A valine on a helix of MATA_HMG, a protein from the fungus Rhizophagus, lies amid a small nonpolar patch bordered by charged side chains. This is the site facing an antibody Fv, made of heavy-chain and light-chain variable domains. All structures and binding effects described here are computed, not measured, and may be mistaken.

The target sequence is: MRRTRYGPPNAFIIYRREKKAKHNDVFSKRTEAEISKVVGKMWQNEPEDTKDMYYRLAEHAKKKHLEKYFGYIFIAIKRLKNC

The starting antibody is: VH: QVQLVQSGAEVKKPGSSVKVSCKASGGSINSYSYNWVRQAPGQGLEWMGGIMPRFGVTNYAQKFQGRVTITADKSTSTAYMELSSLRSEDTAVYYCARVKNGFFYLSDKDQVWGQGTTVTVSS VL: QSVLTQPPSASGTPGQRVTISCSGSSSNIGSRSVNWYQQLPGTAPKLLIYDDNKRPSGVPDRFSGSKSGTSASLAISGLQSEDEADYYCAAEDSSLFAEVFGGGIKLTVL

Structure prediction before any mutation:
């Protein structure tokens, strides 16, 4: 799993962040590889409707990221034209 | 003091399966992990695998992958280990160990061990 | 073949200090905490040392653990006849994703 510097988190990344935070008592002393192994198994066991919720969260995060990105470009283009 | 009580001794034929139980006398099963460790006659300790019941996830030693199944029943505070396709070399004492904050492993001070279950595999 | 290496036996006389060794690798002892277990005949293993050098409640301070690089040691000072037992080192292994044990060492008190 990789930190996305220029993109929104996918469904598994959102799920992992949430589970890591919720279960810090278990994960605080573990490496990222160990955490991903456990959370990966947890994800495999999740019902499809639960996975769908995280896919929807990932789609929403992608939409908000794109809105900010295009808004930034629009503002930058407008400023160049007014120079 | 919390105790782990394991099921009684078993005599099995090659090719069969055995399921050993490990019941805790107290505490929530979600607060702990359960490890299974075996010891053949005159031999050392061998880790078979562990379960974190809180997450419903297991981790098995590669040697036992495909033959071992570790489960837990929250309603009875009981962990189980099932070993299939038994061979004579599976003759051993099987221990369960409950560990707080141990992940899948024995890596914490708060451990309780069961008394062991002797499984004999002979024709 | 055990992943951690221990000599098969050791001996000492009452009152002496003995040192029991355990050798591993960077994927286990070199990066993970070491536990030591005492096993009396016919009984379950008992945790003797955890986190390299710490004693659980009820373990006498004549038992001490240490670690250097990929090797660990258990020292028993003031050796007593009831210390005659098998001793195992154990650690997690990050490459095997497993708990690993030494082969065990039979300590005889003469």
């Amino acid at each position: 799993m990789r930190r996305t510097r220029y993109g929104p988190p996918n469904a598994f990344i959102i799920y992992r962040r949430e589970k890591k935070a919720k279960h810090n008592d278990v994960f605080s002393k573990r490496t990222e590889a160990e955490i991903s192994k456990v959370v990966g198994k947890m994800w495999q066991n999740e019902p499809e409707d639960t996975k769908d919720m995280y896919y929807r969260l990932a789609e929403h995060a992608k939409k908000k990221h794109l809105e900010k990105y295009f808004g930034y470009i629009f503002i930058a283009i407008k400023r160049l034209k007014n120079c | 003091q919390v105790q782990l009580v394991q099921s009684g001794a078993e005599v099995k034929k090659p090719g069969s399966s055995v399921k050993v139980s490990c019941k805790a006398s107290g505490g929530s099963i979600n607060s702990y992990s359960y490890n299974w460790v075996r010891q053949a006659p005159g031999q050392g300790l061998e880790w078979m695998g562990g379960i974190m019941p809180r997450f419903g996830v297991t981790n098995y030693a590669q040697k036992f992958q495909g033959r071992v199944t570790i489960t837990a029943d929250k309603s009875t505070s009981t962990a189980y280990m099932e070993l299939s396709s038994l061979r004579s070399e599976d003759t051993a004492v099987y221990y369960c160990a409950r560990v707080k904050n141990g992940f899948f492993y024995l890596s914490d001070k708060d451990q309780v061990w069961g008394q062991g279950t002797t499984v004999t595999v002979s024709s | 073949q055990s992943v951690l290496t221990q000599p098969p036996s050791a001996s000492g006389t009452p009152g002496q200090r003995v040192t029991i060794s355990c050798s591993g690798s960077s994927s286990n002892i070199g990066s993970r905490s070491v536990n030591w277990y005492q096993q009396l005949p016919g009984t379950a293993p008992k945790l003797l040392i955890y986190d390299d050098n710490k004693r659980p409640s009820g373990v006498p301070d004549r038992f001490s653990g240490s670690k250097s690089g990929t090797s660990a040691s258990l020292a028993i000072s003031g050796l007593q006849s009831e210390d005659e037992a098998d001793y195992y080192c154990a650690a997690e292994d990050s490459s095997l994703f497993a708990e690993v044990f030494g082969g065990g060492i039979k300590l005889t008190v003469l």

Residues are numbered sequentially along each chain, not by an antibody convention, and the target's valine is V38. In the starting model, heavy-chain M52 in CDR-H2 and F103 and F104 in CDR-H3 rest against it, with heavy-chain F55 and V57 covering nearby surface. Light-chain R32, E92 and F97 meet target E34, R30 and K37, respectively. Each mutant is made from and compared with the current lead, which at first is this starting design.

What does heavy-chain T58S, in CDR-H2, do to binding?

It is predicted to improve binding, and the mutant becomes the current lead. Threonine and serine both form a backbone hydrogen bond with target K41, so removing the methyl group leaves that link intact. The contacts do not explain the gain.

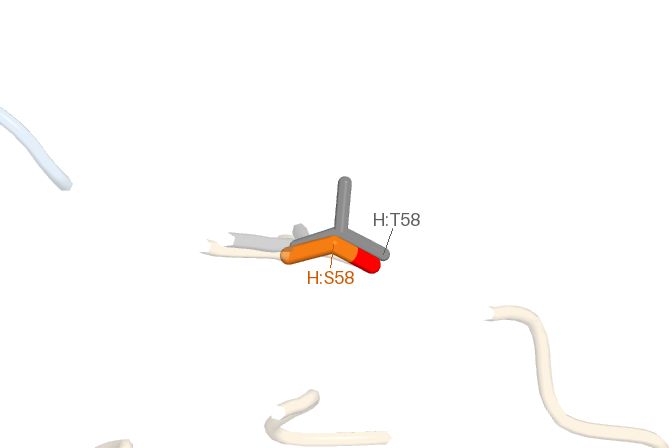
Heavy-chain T58S is shown with no target residue near enough to draw; in the close-ups, old side chains are gray, new ones orange and target residues blue. Only one of the repeated predictions is pictured each time, with dashes for its possible hydrogen bonds; some don't hold up in repeat predictions, and the text doesn't count them.

How does the antibody fare with heavy-chain V57D, one position earlier in the loop?

This substitution is expected to hurt badly, so valine stays. In the current lead, V57 lies against target K41, whereas the mutant cannot be placed on the target with confidence. Aspartate might seem a natural partner for lysine, but much of a lysine side chain is hydrocarbon, and a compact nonpolar neighbor probably suits it better here.

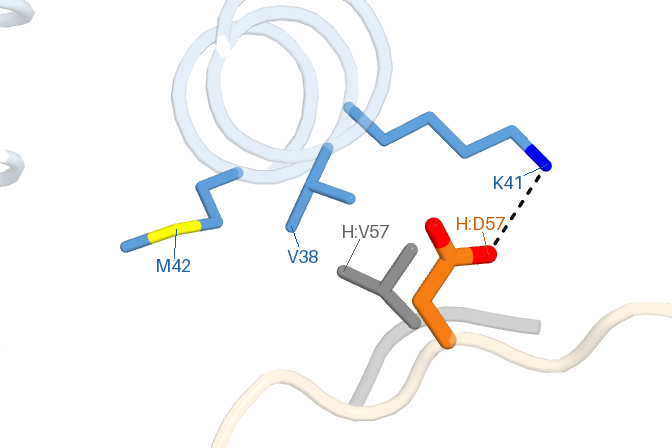
Heavy-chain V57D is shown with target V38, K41 and M42.

What happens when heavy-chain N59S in CDR-H2 is combined with heavy-chain G102F in CDR-H3?

The pair is predicted to diminish binding, and neither substitution is kept. N59 hydrogen-bonds to target K37, while the shorter serine only grazes K37 and K41. G102 hardly reaches target R30, and the phenylalanine replacing it settles against target V26. Meanwhile, heavy-chain F103 loses its contact with V26, and heavy-chain F55 loses target F27. The new ring may compete with those already present, but its effect cannot be separated from that of the lost hydrogen bond.

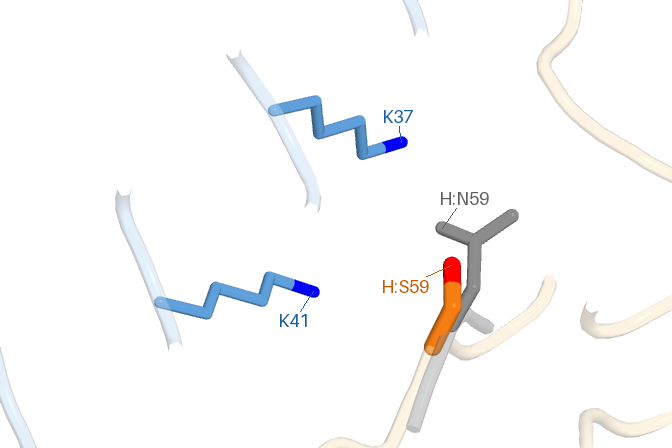
Heavy-chain N59S appears beside target K37 and K41.

What is the effect of heavy-chain S31D, in CDR-H1?

It is expected to help, and it joins T58S in the current lead. Neither serine nor aspartate keeps a lasting contact with the target, so no direct interaction accounts for the result. Long-range attraction to a target rich in lysine and arginine is one possibility.

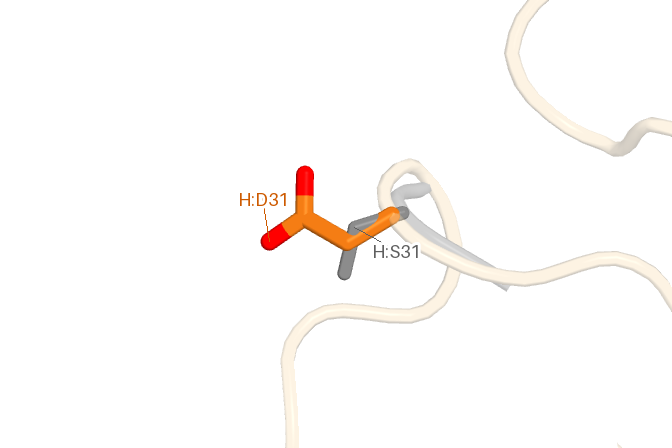
Heavy-chain S31D is shown with no target residue close enough to include.

How do heavy-chain M52I in CDR-H2 and light-chain E99Y in CDR-L3 perform together?

They are predicted to boost binding, and both are carried forward. Methionine rests on target V38, whereas isoleucine only brushes target V26, and heavy-chain F55 now gains contact with V38. Light-chain position 99 has no persistent target partner before or after. The shorter, branched isoleucine may leave room for the F55 ring, though neither substitution can be credited alone.

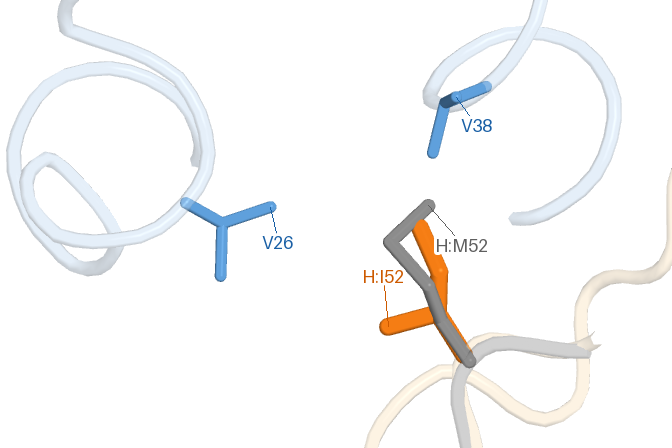
Heavy-chain M52I is drawn with target V26 and V38.

What follows from heavy-chain V57I, in CDR-H2?

The mutant is predicted to impair binding severely and is set aside. Isoleucine keeps valine's contact with target K41 and also reaches M42. However, the backbone hydrogen bond from heavy-chain S58 to K41 disappears, as does the contact between light-chain F97 and target K37. One extra carbon may be enough to nudge the antibody away from this helix. Together with V57D, this suggests that both size and nonpolar character matter here.

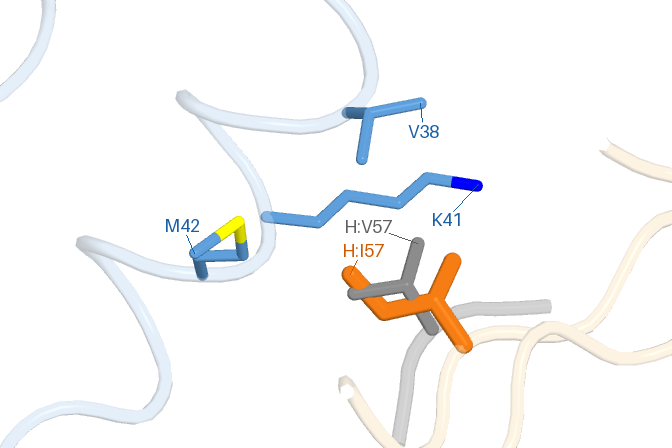
Heavy-chain V57I appears with target V38, K41 and M42.

How does binding respond to heavy-chain I52W, in CDR-H2?

Tryptophan is predicted to be very harmful, so the current lead keeps isoleucine. I52 makes only glancing contact with target V26, yet the mutant yields no reliable bound arrangement. Light contact need not mean spare room: a space that accepts methionine or isoleucine may be too tight for a rigid double ring.

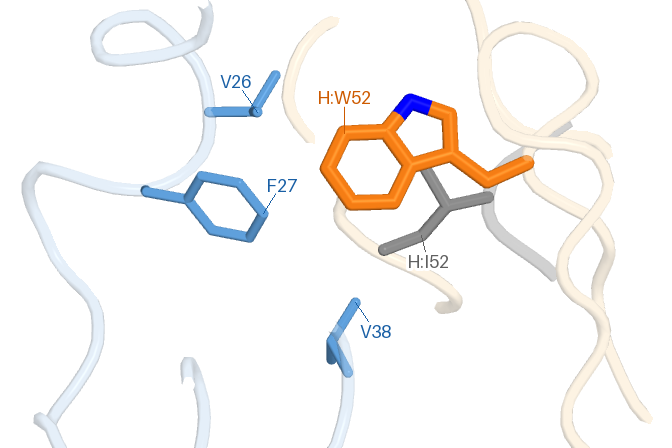
Heavy-chain I52W is shown near target V26, F27 and V38.

What does heavy-chain F103Y do in CDR-H3?

It is expected to hurt and is not adopted. Phenylalanine spans target V26, F27, R30, E34 and V38. Tyrosine retains R30, E34 and V38 and adds a hydrogen bond to the E34 backbone, but gives up V26 and F27. Heavy-chain I52 also comes into contact with V38. The hydroxyl probably draws the ring toward a polar partner, at the cost of more valuable nonpolar packing.

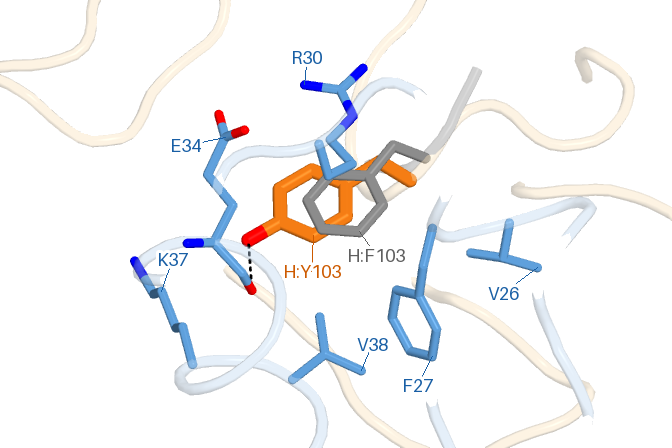
Heavy-chain F103Y is drawn among target V26, F27, R30, E34, K37 and V38.

What is the outcome of heavy-chain F55W, in CDR-H2?

This substitution is predicted to diminish binding, and phenylalanine remains. F55 nestles among target H23, V26, F27, V38 and M42. Tryptophan keeps all but V26, and both it and heavy-chain G56 form backbone hydrogen bonds with target N45. Next door, however, heavy-chain R54 loses its hydrogen bond to H23 and its salt bridge with target D25. The larger ring seems to shift the loop, and the new bonds apparently do not repay the loss.

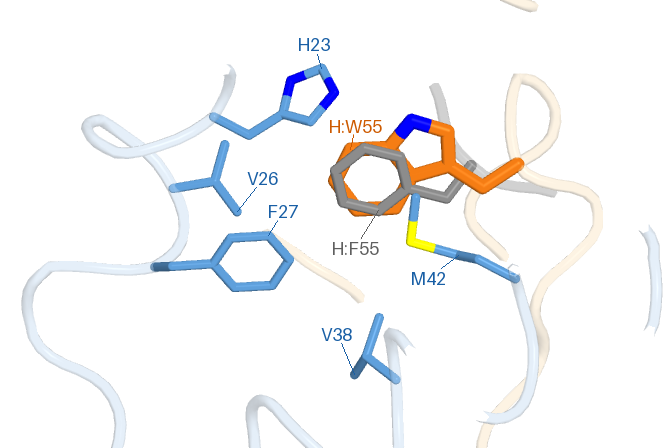
Heavy-chain F55W is shown with target H23, V26, F27, V38 and M42.

And what of heavy-chain F55V, at the same position?

Valine is predicted to impair binding greatly, leaving the current lead unchanged. It still touches target H23 and M42 but no longer reaches V26, F27 or V38. Heavy-chain I52 picks up contact with V26, while heavy-chain R54 again loses its hydrogen bond to H23. Valine is nonpolar but likely too short to cover the patch.

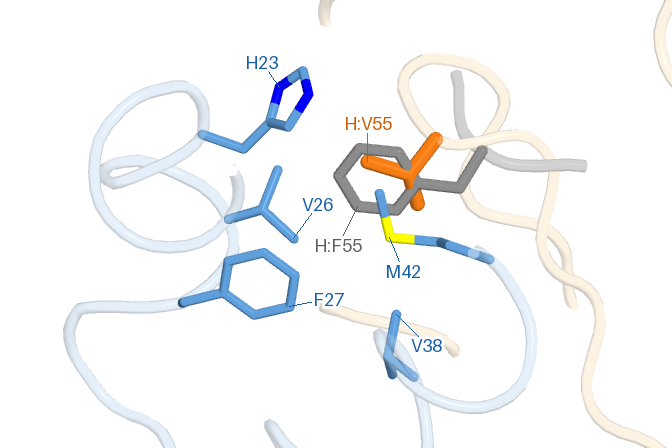
Heavy-chain F55V appears with target H23, V26, F27, V38 and M42.

How does a mutant carrying heavy-chain R54H in CDR-H2 and heavy-chain F103D in CDR-H3 compare?

The combination is expected to hurt severely and is dropped. In the current lead, R54 lies against target H23, hydrogen-bonds to it and pairs with D25, while F103 covers target V26, F27, R30, E34 and V38. No dependable placement emerges for the mutant. Histidine is shorter than arginine and mostly uncharged, and aspartate would bring a negative charge near nonpolar surface and E34. Either substitution, or both, could be responsible.

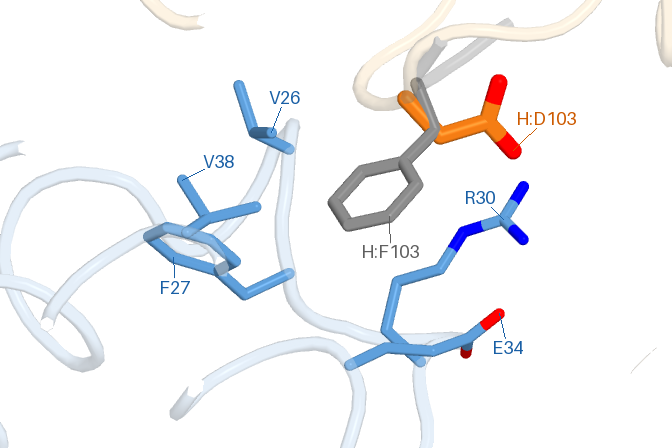
Heavy-chain F103D is shown with target V26, F27, R30, E34 and V38, with the mutant laid onto the earlier design's pose.

What happens with light-chain R32Y, in CDR-L1?

It is predicted to diminish binding sharply, so arginine is retained. R32 forms a salt bridge with target E34, although it also sits near the positive charge of target R30. Tyrosine removes that potential repulsion but scarcely meets E34. The salt bridge appears to be worth much more than the nearby like charge costs.

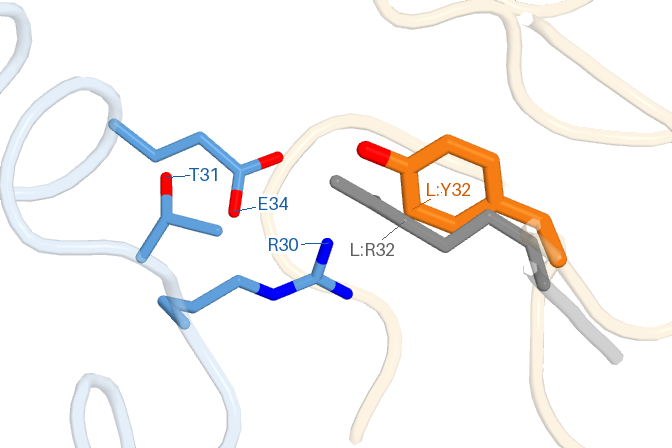
Light-chain R32Y is drawn with target R30, T31 and E34.

What comes of pairing heavy-chain F103V and F104Y, neighbors in CDR-H3?

Together they are predicted to be very harmful, and both phenylalanines stay. The original rings share target V38, with F103 also covering V26, F27, R30 and E34. In the mutant the antibody shifts position: valine only skims target A76, I77 and K78, near the C-terminus, and tyrosine skims I77. Light-chain R32 also moves away from target R30. The loop seems to lose its hold on the patch, though the blame cannot be assigned to one substitution.

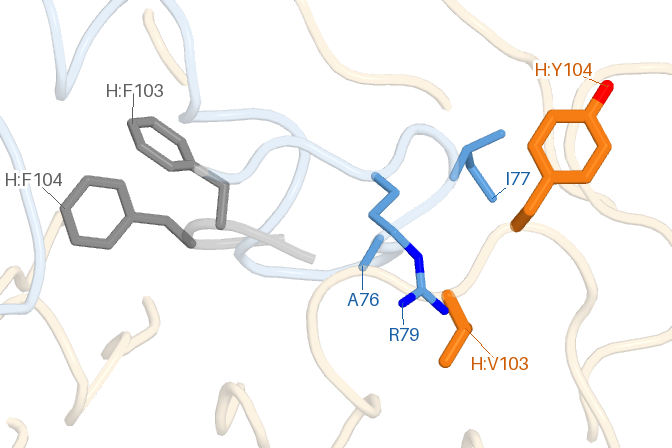
Heavy-chain F103V and F104Y are shown with target A76, I77 and R79, with the old antibody laid onto the new pose.

How does heavy-chain F55Y, in CDR-H2, turn out?

Tyrosine is expected to hurt a great deal and is not carried forward. It hydrogen-bonds to target H23 and keeps contact with H23, V26 and M42, but loses F27 and V38. Heavy-chain R54 no longer hydrogen-bonds to H23. Tryptophan, valine and tyrosine all sacrifice that bond and part of the patch, suggesting that phenylalanine both fits the surface and keeps its neighbor in place.

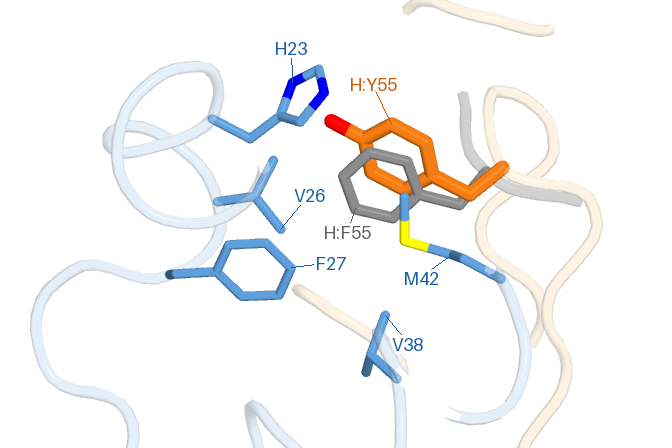
Heavy-chain F55Y is drawn among target H23, V26, F27, V38 and M42.

What does light-chain E92Y, in CDR-L3, mean for binding?

It is predicted to impair binding markedly, so glutamate stays. E92 forms a salt bridge with target R30 while lying near the like-charged target E34, and tyrosine simply rests against E34. Elsewhere, R30 gains hydrogen bonds with the heavy-chain N101 backbone and heavy-chain Y105 and is no longer close to light-chain R32, while heavy-chain I52 reaches target V38. These apparent gains seem unable to replace the charge pair.

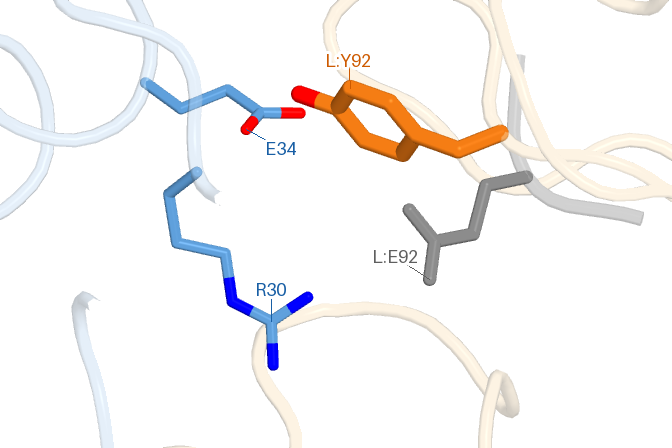
Light-chain E92Y appears beside target R30 and E34.

What is the result of light-chain F97Y, also in CDR-L3?

The substitution is predicted to be harmless but to offer no clear benefit, so the current lead stands. Either ring lies against target K37, and tyrosine adds a hydrogen bond to it. That bond may do little more than replace bonds to water.

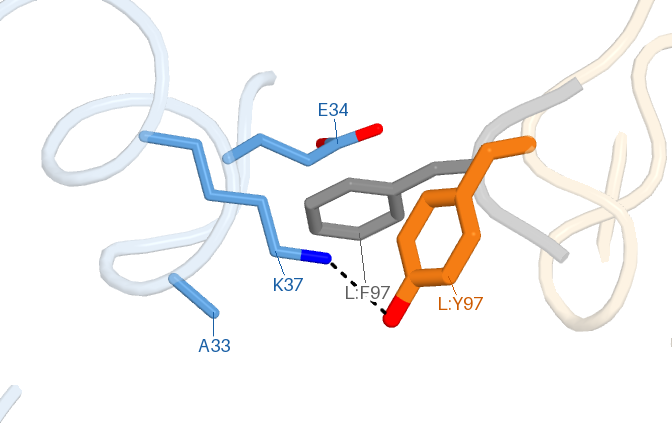
Light-chain F97Y is shown with target A33, E34 and K37.

The best design overall carries heavy-chain S31D, M52I and T58S with light-chain E99Y. It is predicted to bind far better than the starting antibody, and its interface is modelled with moderate confidence.

Its sequence is: VH: QVQLVQSGAEVKKPGSSVKVSCKASGGSINDYSYNWVRQAPGQGLEWMGGIIPRFGVSNYAQKFQGRVTITADKSTSTAYMELSSLRSEDTAVYYCARVKNGFFYLSDKDQVWGQGTTVTVSS VL: QSVLTQPPSASGTPGQRVTISCSGSSSNIGSRSVNWYQQLPGTAPKLLIYDDNKRPSGVPDRFSGSKSGTSASLAISGLQSEDEADYYCAAEDSSLFAYVFGGGIKLTVL

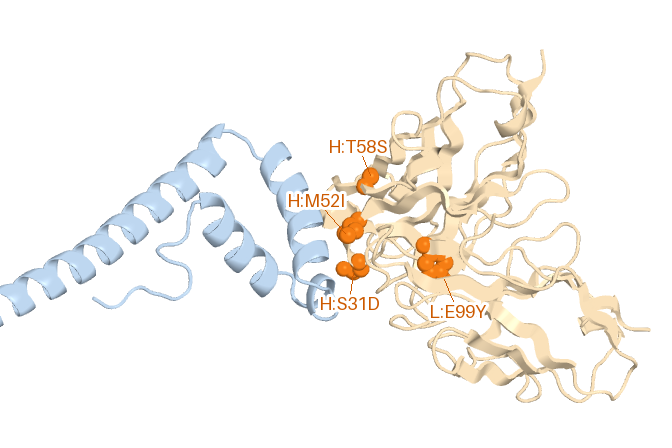
The whole final complex is shown with the target in pale blue, the antibody in pale orange and the side chains that differ from the start as orange spheres.

For this target, the predictions favor phenylalanines at heavy-chain positions 55 and 103 covering the target's V26, F27 and V38, with heavy-chain F104 also against V38. Around that patch they favor complementary charges: light-chain R32 for target E34 and light-chain E92 for target R30. Heavy-chain R54 similarly engages target D25 and H23, although it is never changed alone. Target K41 is best served by a compact valine at heavy-chain 57 beside the backbone hydrogen bond from S58, while target K37 accepts either phenylalanine or tyrosine at light-chain 97.

The predictions argue against resizing the rings at heavy-chain 55 and 103 or adding hydroxyls to them, placing tryptophan at heavy-chain 52, adding bulk or negative charge at heavy-chain 57, and trading the light-chain salt bridges for aromatic contacts. A new hydrogen bond is not expected to make up for disturbed packing or a lost charge pair. The predicted gains come from substitutions beside or away from the main contacts that leave those contacts intact.